The binder covered the N-terminal strand of a Streptomyces cupin, together with a nearby loop and a largely hydrophobic patch near the target's C-terminus.

Target sequence: MFRLLRSTGTPSSPTGSRELCAWRGEIPAGTRAPAHTVNREEIFHLLSGELLITLEGTTHRVTAGDTVIINPGATLAVENPATEVAVSWVTTSRGLEATLADGTRVVPPWAN

Starting minibinder, 86 residues: HLTVEQKIDNALPEITKAVVEVAAKYKKPKDISKVLKKRVEKILDRIVGADQGLIVKVVAVTKDLILINIIDRDGNQHNLIYVKQD

The two are predicted to dock like this:
């Protein structure tokens, strides 16, 4: 079964940020995203809903208004066990790459 | 009148169906990527409009993820992250 996480963002453009990327992400109810590491610092600011964010094995309940800082190299897993969509604003530096638990690298274009 | 984002959202049920079908039919990531790109392009051409200049990239196909990037005429990136769950 597939869960669709929808996001929309403008990457750096001639008139935009040179070093930072930001996007709004929607995480549907029941989502359990795969664990991964990132090579850049990420800031998650939760706009609405709630998430369980597991960082280096410790799970944090995150609700609207909370800010989470993910250090480069930290293992991150995100779940939405609630009944409502979670909406977040995410900021990172250009050049973000994710590495999945099996070593697969994902290079999101909106962060590069 | 509907924005490009809203028109893309109207296409999501058909795009999701294509993701499920292609992921079930093909095993190799390269085959999934190639077939899915064409399917998504056709869906977007019909529902959003071929004249809107949308560029489709299938960015990643893993056992747990399919990542689709849609770039509109203004450079906005509309990202579809399909997470496979049991």
């Amino acid at each position: 079964m597939f869960r669709l996480l929808r996001s929309t963002g403008t990457p750096s453009s001639p008139t935009g940020s040179r070093e930072l990327c930001a996007w709004r992400g929607e995480i549907p109810a029941g989502t359990r995203a795969p664990a991964h590491t990132v090579n850049r610092e990420e800031i998650f600011h939760l706009l609405s809903g709630e998430l369980l964010i597991t960082l280096e094995g410790t799970t944090h309940r995150v609700t609207a208004g909370d800010t989470v800082i993910i250090n480069p190299g930290a293992t991150l897993a995100v779940e939405n066990p609630a009944t409502e969509v979670a909406v977040s604003w995410v900021t990172t530096s250009r050049g973000l790459e994710a590495t999945l638990a099996d070593g697969t690298r994902v290079v999101p274009p909106w962060a590069n | 009148h509907l924005t490009v984002e809203q028109k893309i959202d109207n296409a999501l049920p058909e795009i999701t169906k294509a993701v499920v079908e292609v992921a079930a039919k093909y095993k190799k990531p390269k085959d999934i990527s190639k077939v899915l790109k064409k399917r998504v392009e056709k869906i977007l051409d019909r529902i959003v409009g071929a004249d809107q200049g949308l560029i489709v990239k299938v960015v990643a196909v893993t056992k747990d993820l399919i990542l689709i990037n849609i770039i509109d005429r203004d450079g906005n990136q509309h990202n579809l992250i399909y997470v496979k769950q049991d």

Each structure and outcome described here was computed from a model of the complex, not measured.

The binder's third strand paired with the target's N-terminal strand through backbone hydrogen bonds from binder residues 77, 79, 81, 83 and 85. Its first helix lay over target F2 and L4, and its first two strands reached target P109 and W110. Each variant was made from the parent sequence, the best design up to that point.

## Variant 1: K84Y

K84Y scored level with the parent sequence and was not kept. The third-strand lysine had rested against target F2, and tyrosine reached target M1 as well. Contacts lost elsewhere, including that of binder I81 with target W110, may have offset the gain.

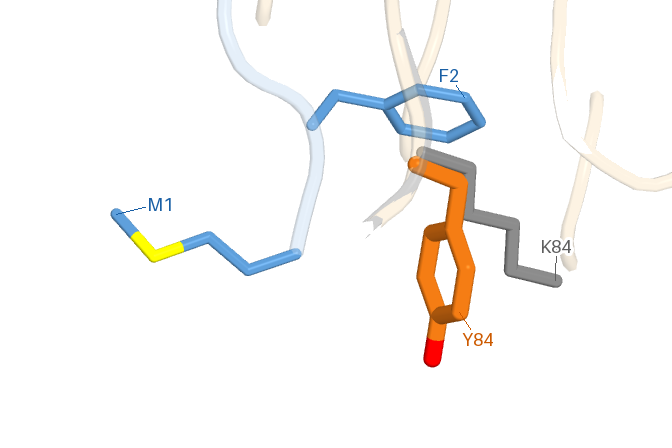
K84Y beside target M1 and F2, with the old side chain in gray, the new one in orange and target residues in blue. Each close-up shows one of several predicted models, with close polar atoms joined by dashes; a bond that most other predictions lack is treated as absent in the text.

## Variant 2: N79R

N79R scored below the parent sequence. This third-strand asparagine had hydrogen-bonded to target S7 and leaned on target W110. The variant could not be placed reliably, perhaps because arginine was too long for that space.

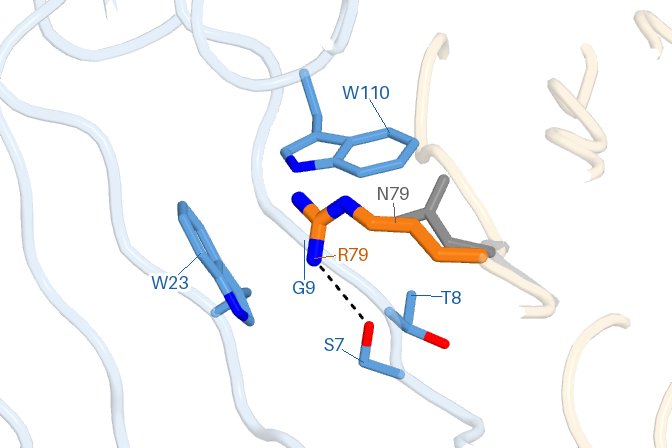
N79R with target S7, W23 and W110.

## Variant 3: T62V

T62V, in the first strand, left the score essentially unchanged and was set aside. Threonine had grazed target L100 and T104. The similarly sized, nonpolar valine sat more closely against T104, while binder L65 lost touch with target P34.

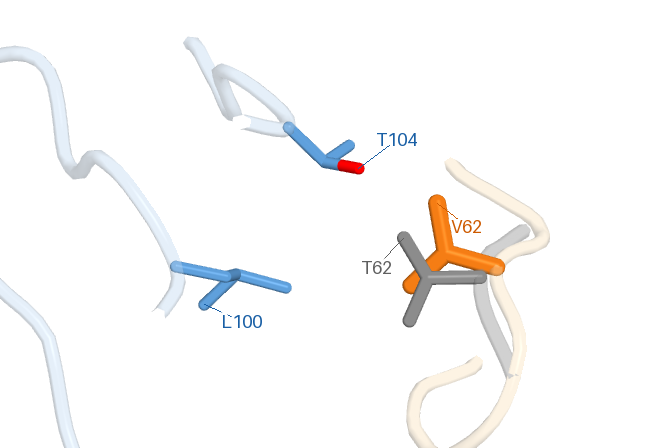
T62V near target L100 and T104.

## Variant 4: Q77N and K84Y

Together, Q77N and K84Y scored above the parent sequence, and both were carried forward. The shorter amide at 77 kept the backbone bond to target G9 and the contact with target W110, but left target P11. Tyrosine again spanned target M1 and F2. Since K84Y alone had been neutral, the gain probably came from Q77N or the combination, though the contacts gave no clear reason.

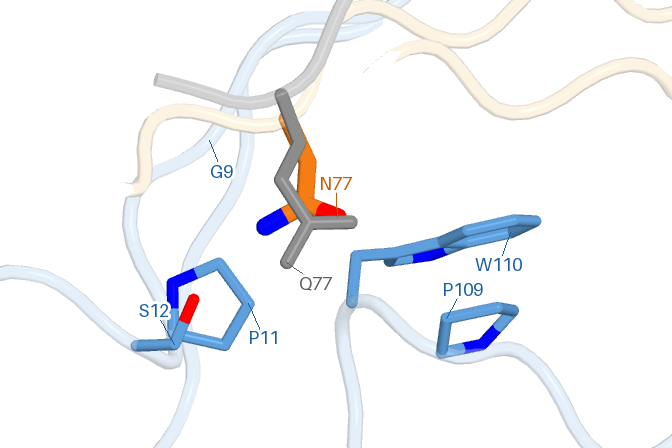
Q77N among target G9, P11, P109 and W110.

## Variant 5: V20W and L67F

With V20W and L67F, the design scored below the parent sequence. In the first helix, tryptophan covered target M1 and F2, where valine had only brushed F2. In the second strand, phenylalanine added target V106 to leucine's contact with target W110. However, binder N69 lost target W110 and binder I81 lost target L5, suggesting that the added bulk disturbed neighboring packing.

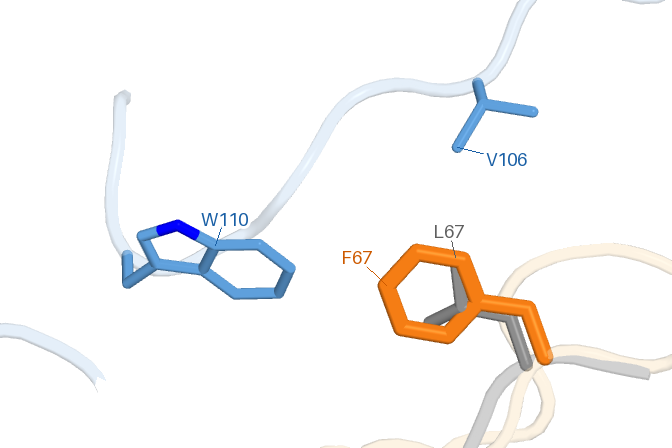
L67F beside target V106 and W110.

## Variant 6: D64F and Q85W

D64F with Q85W scored far below the parent sequence, and the binder's position became uncertain. D64, in a loop, had scarcely reached target P34. Q85, ending the third strand, had lain against target R3 and T31 and hydrogen-bonded to the backbone of target G30 and R32. Tryptophan probably could not reproduce those bonds, although D64F may also have contributed.

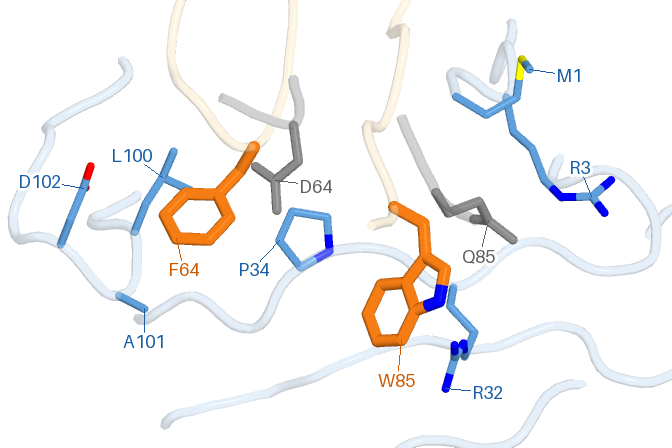
Q85W and D64F with target R3, R32, P34 and L100.

## Variant 7: N77I and I81W

The third-strand mutations N77I and I81W put the score far below that of the parent sequence. N77 had contacted target W110, and I81 had rested on target L5. No dependable arrangement emerged, so both the lost amide and crowding by tryptophan remained possible causes.

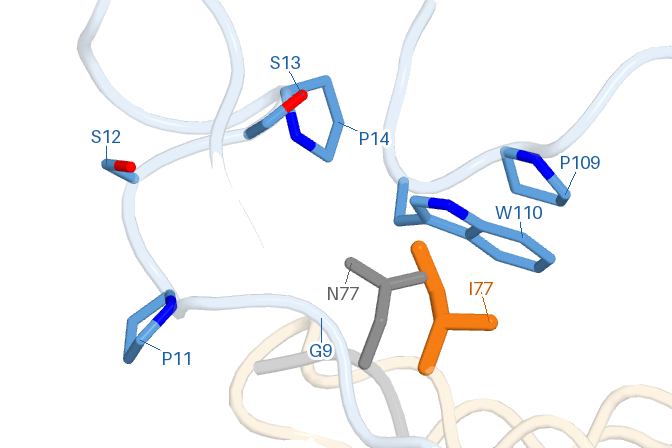
N77I near target G9, P11, P109 and W110.

## Variant 8: N69T

N69T scored below the parent sequence. Threonine, which branches closer to the backbone, touched target P109 and W110 from the second strand just as asparagine had. The contacts did not explain the drop.

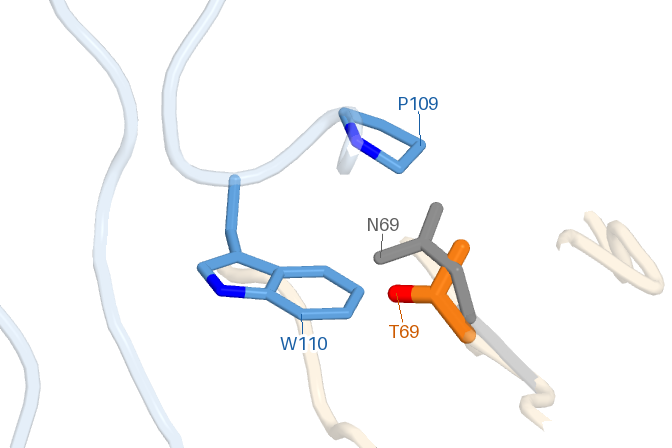
N69T with target P109 and W110.

## Variant 9: L67W

On its own, L67W scored far below the parent sequence. Leucine had fitted against target W110, whereas tryptophan left the binder without a reliable placement. Along with the variant containing L67F, this suggested little room for an aromatic ring here.

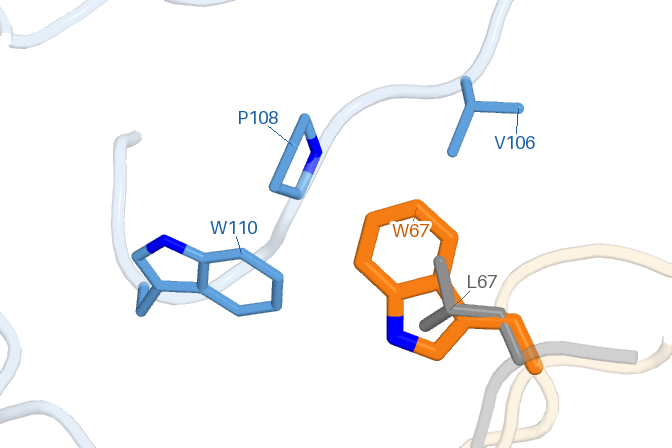
L67W beside target V106, P108 and W110.

## Variant 10: Y82R and Q85N

The variant carrying Y82R and Q85N scored far below the parent sequence, with an uncertain structure for the complex. Y82, in the third strand, had covered target F2 and L4, a nonpolar surface unlikely to suit a charge. Asparagine at 85 may also have been too short to reach the backbone of target G30 and R32.

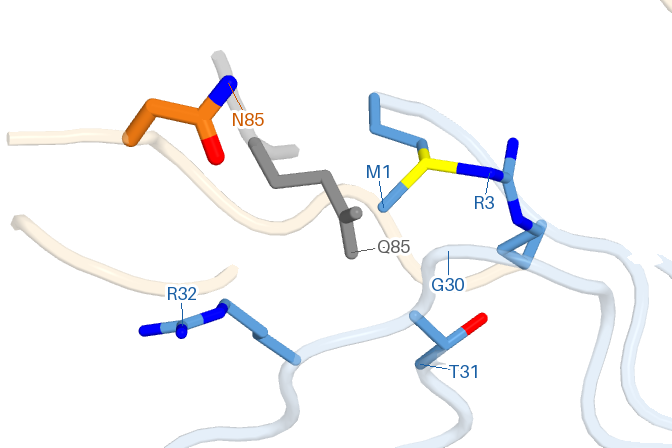
Q85N with target R3, G30, T31 and R32.

## Variant 11: N79G and V83L

N79G and V83L lifted the score above that of the parent sequence, and both were kept. Glycine gave up asparagine's side-chain contacts with target S7 and W110 but preserved the backbone bond to S7. Leucine retained valine's contacts with target L5 and P34 and extended to target A33, while binder I81 regained target W110. Fuller hydrophobic packing at 83, relief of crowding at 79, or both could have been responsible.

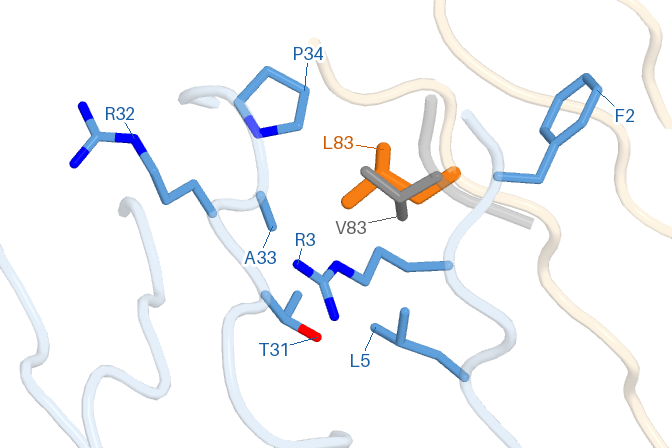
V83L among target L5, A33 and P34.

## Variant 12: N69M and L83W

Combining N69M with L83W gave a score far below that of the parent sequence. Methionine touched target P109 as asparagine had. Tryptophan left target L5 and lay along target R32, A33 and P34, while binder L12 and L80 lost target R6. The ring may have been too large for the space leucine filled, but its effect was not isolated.

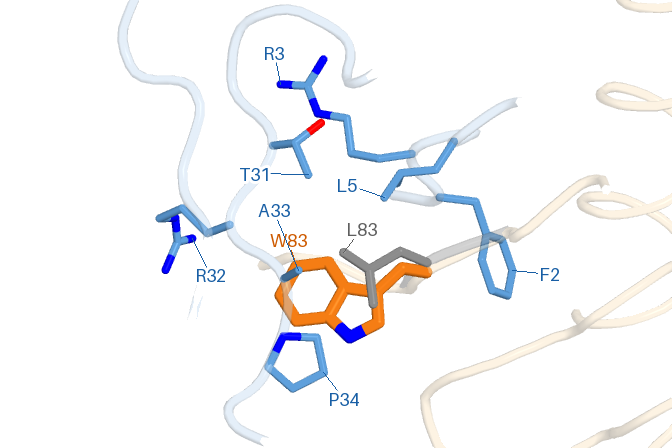
L83W with target L5, R32, A33 and P34.

## Variant 13: I66V and Q85D

I66V and Q85D scored far below the parent sequence. In the second strand, valine settled against target F2, which isoleucine had only skimmed. Aspartate formed a salt bridge with target R3 but lost glutamine's contacts with the target loop from G30 to R32. The new charge pair may have been a poor exchange for those hydrogen bonds and that packing.

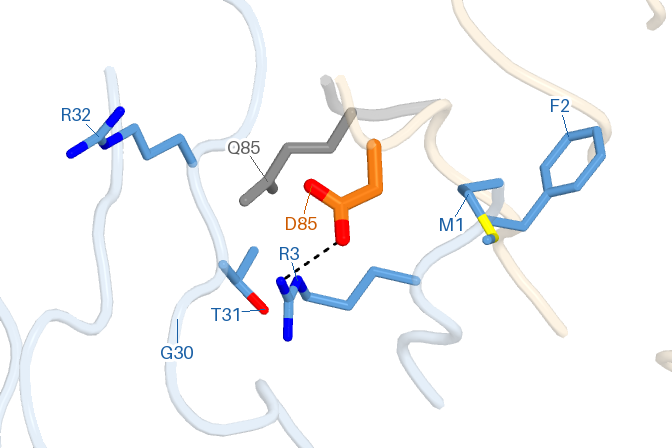
Q85D near target M1, R3, G30 and R32.

## Variant 14: K63N and I81M

K63N paired with I81M scored below the parent sequence. The loop lysine had made marginal contact with target D102, and asparagine found no lasting partner. Methionine held target L5 but lost target W110, which the branched isoleucine had also reached. Either that loss or the removal of a positive charge near D102 could have mattered.

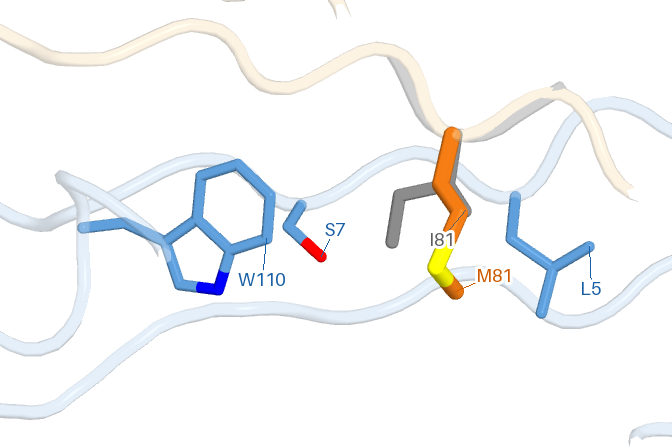
I81M with target L5, S7 and W110.

## Variant 15: E5D and N77D

With E5D and N77D, the score fell far below that of the parent sequence, and the binder could not be positioned with confidence. Binder E5, in the first helix, had lightly touched target R6, T8 and R24. N77 had nestled against target P109 and W110, where a partly buried negative charge would plausibly be costly.

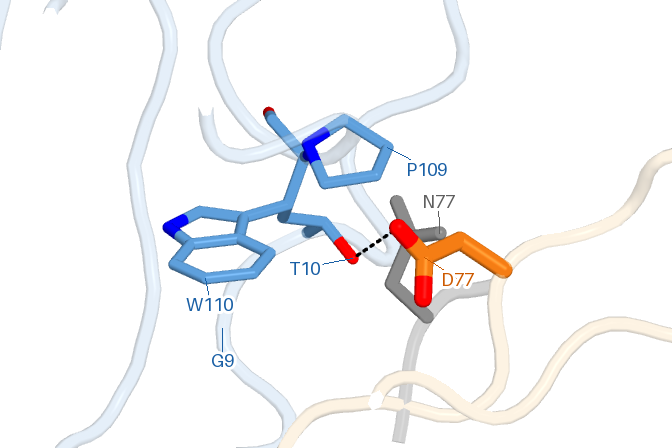
N77D beside target G9, T10, P109 and W110.

## Variant 16: K63S and Q85S

Two serine mutations, K63S and Q85S, scored below the parent sequence. Position 63 stayed at the edge of target D102. Serine at 85 kept the backbone pairing with target M1 but no longer reached the target loop from G30 to R32, again suggesting that glutamine's length mattered.

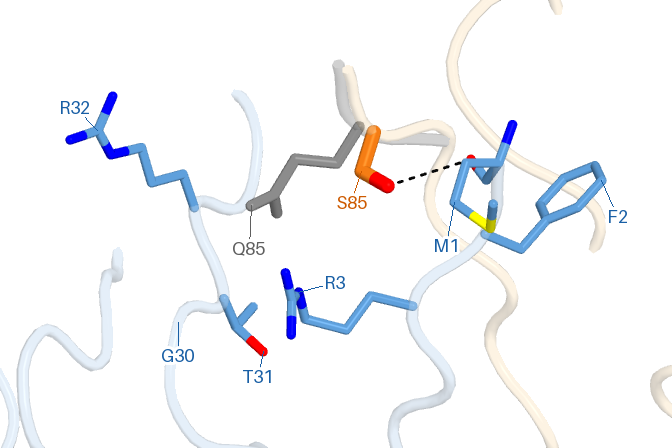
Q85S with target M1, R3, G30 and R32.

## Variant 17: V19M and V20Y

V19M and V20Y, neighbors in the first helix, scored far below the parent sequence. V19 had sat against target F2, with V20 just in reach of it. Two larger side chains may have overfilled this space, though the modelled complex was too uncertain to show it.

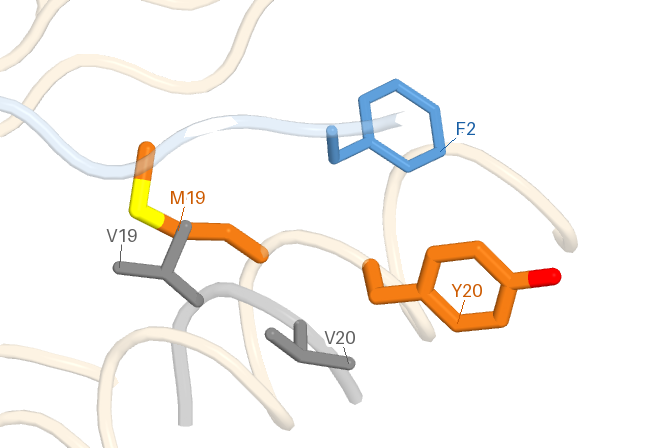
V20Y and V19M beside target F2.

## Variant 18: N76M

N76M scored above the parent sequence and was carried forward. Near the start of the third strand, asparagine had only grazed target G9, T10 and P11, whereas methionine lay against G9. A flexible nonpolar side chain may suit the backbone that glycine leaves exposed. Binder D86 also gained a salt bridge with target R32, and binder T62 met target T104.

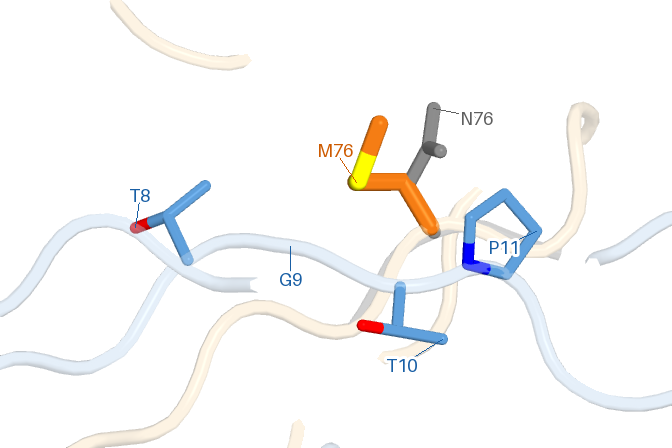
N76M with target T8, G9, T10 and P11.

## Variant 19: E5W and L83E

E5W together with L83E scored far below the parent sequence. Tryptophan traded a salt bridge with target R24 for packing and hydrogen bonds with target R6 and T8. Glutamate at 83 lost target P34 and brought a charge against the nonpolar target L5 and A33, while binder Q85 lost its bond to target G30. Either mutation could have driven the decline.

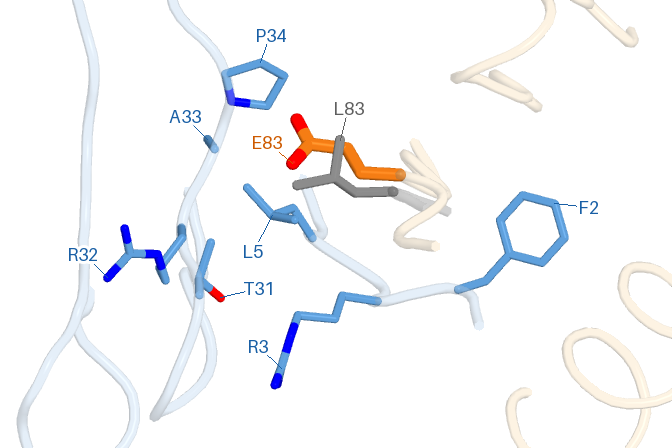
L83E among target L5, A33 and P34.

## The final design

The best design was variant 18, which carried N76M, Q77N, N79G, V83L and K84Y, all in the third strand. It scored far above the starting design, and its interface was predicted with confidence.

Final sequence: HLTVEQKIDNALPEITKAVVEVAAKYKKPKDISKVLKKRVEKILDRIVGADQGLIVKVVAVTKDLILINIIDRDGMNHGLIYLYQD

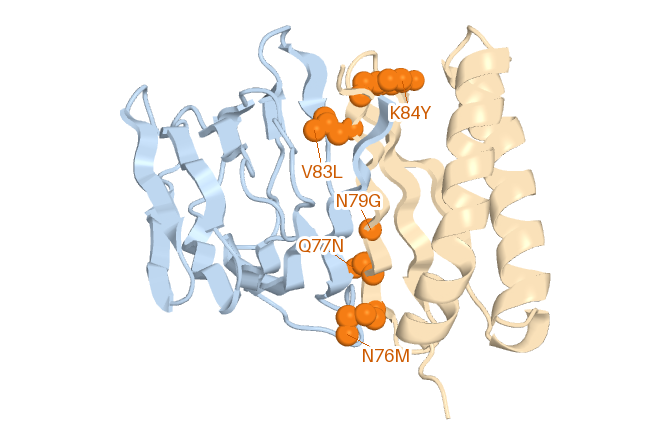
The final complex, with the target in pale blue, the binder in pale orange and side chains that differ from the start as orange spheres.

## What the predictions favored

The predictions favored a binder strand paired along target M1 to G9, with closely sized side chains. These were methionine at 76 over target G9, a short neutral amide at 77 beside target P109 and W110, glycine at 79, isoleucine at 81 between target L5 and W110, and leucine at 83 against target L5, A33 and P34. Glutamine at 85 reached the backbone of target G30 and R32. Every variant replacing it scored below its parent, although each carried a second mutation.

Around that strand, the favored design covered target F2 and L4 with binder L12, V19, A23 and Y82, and met target P109 and W110 with binder V59, L67 and N69. Single mutations argued against arginine at 79, tryptophan at 67 and threonine at 69. Paired mutations argued less directly against charges at 77, 82, 83 and 85, tryptophan at 81 or 83, and added bulk at 19 and 20.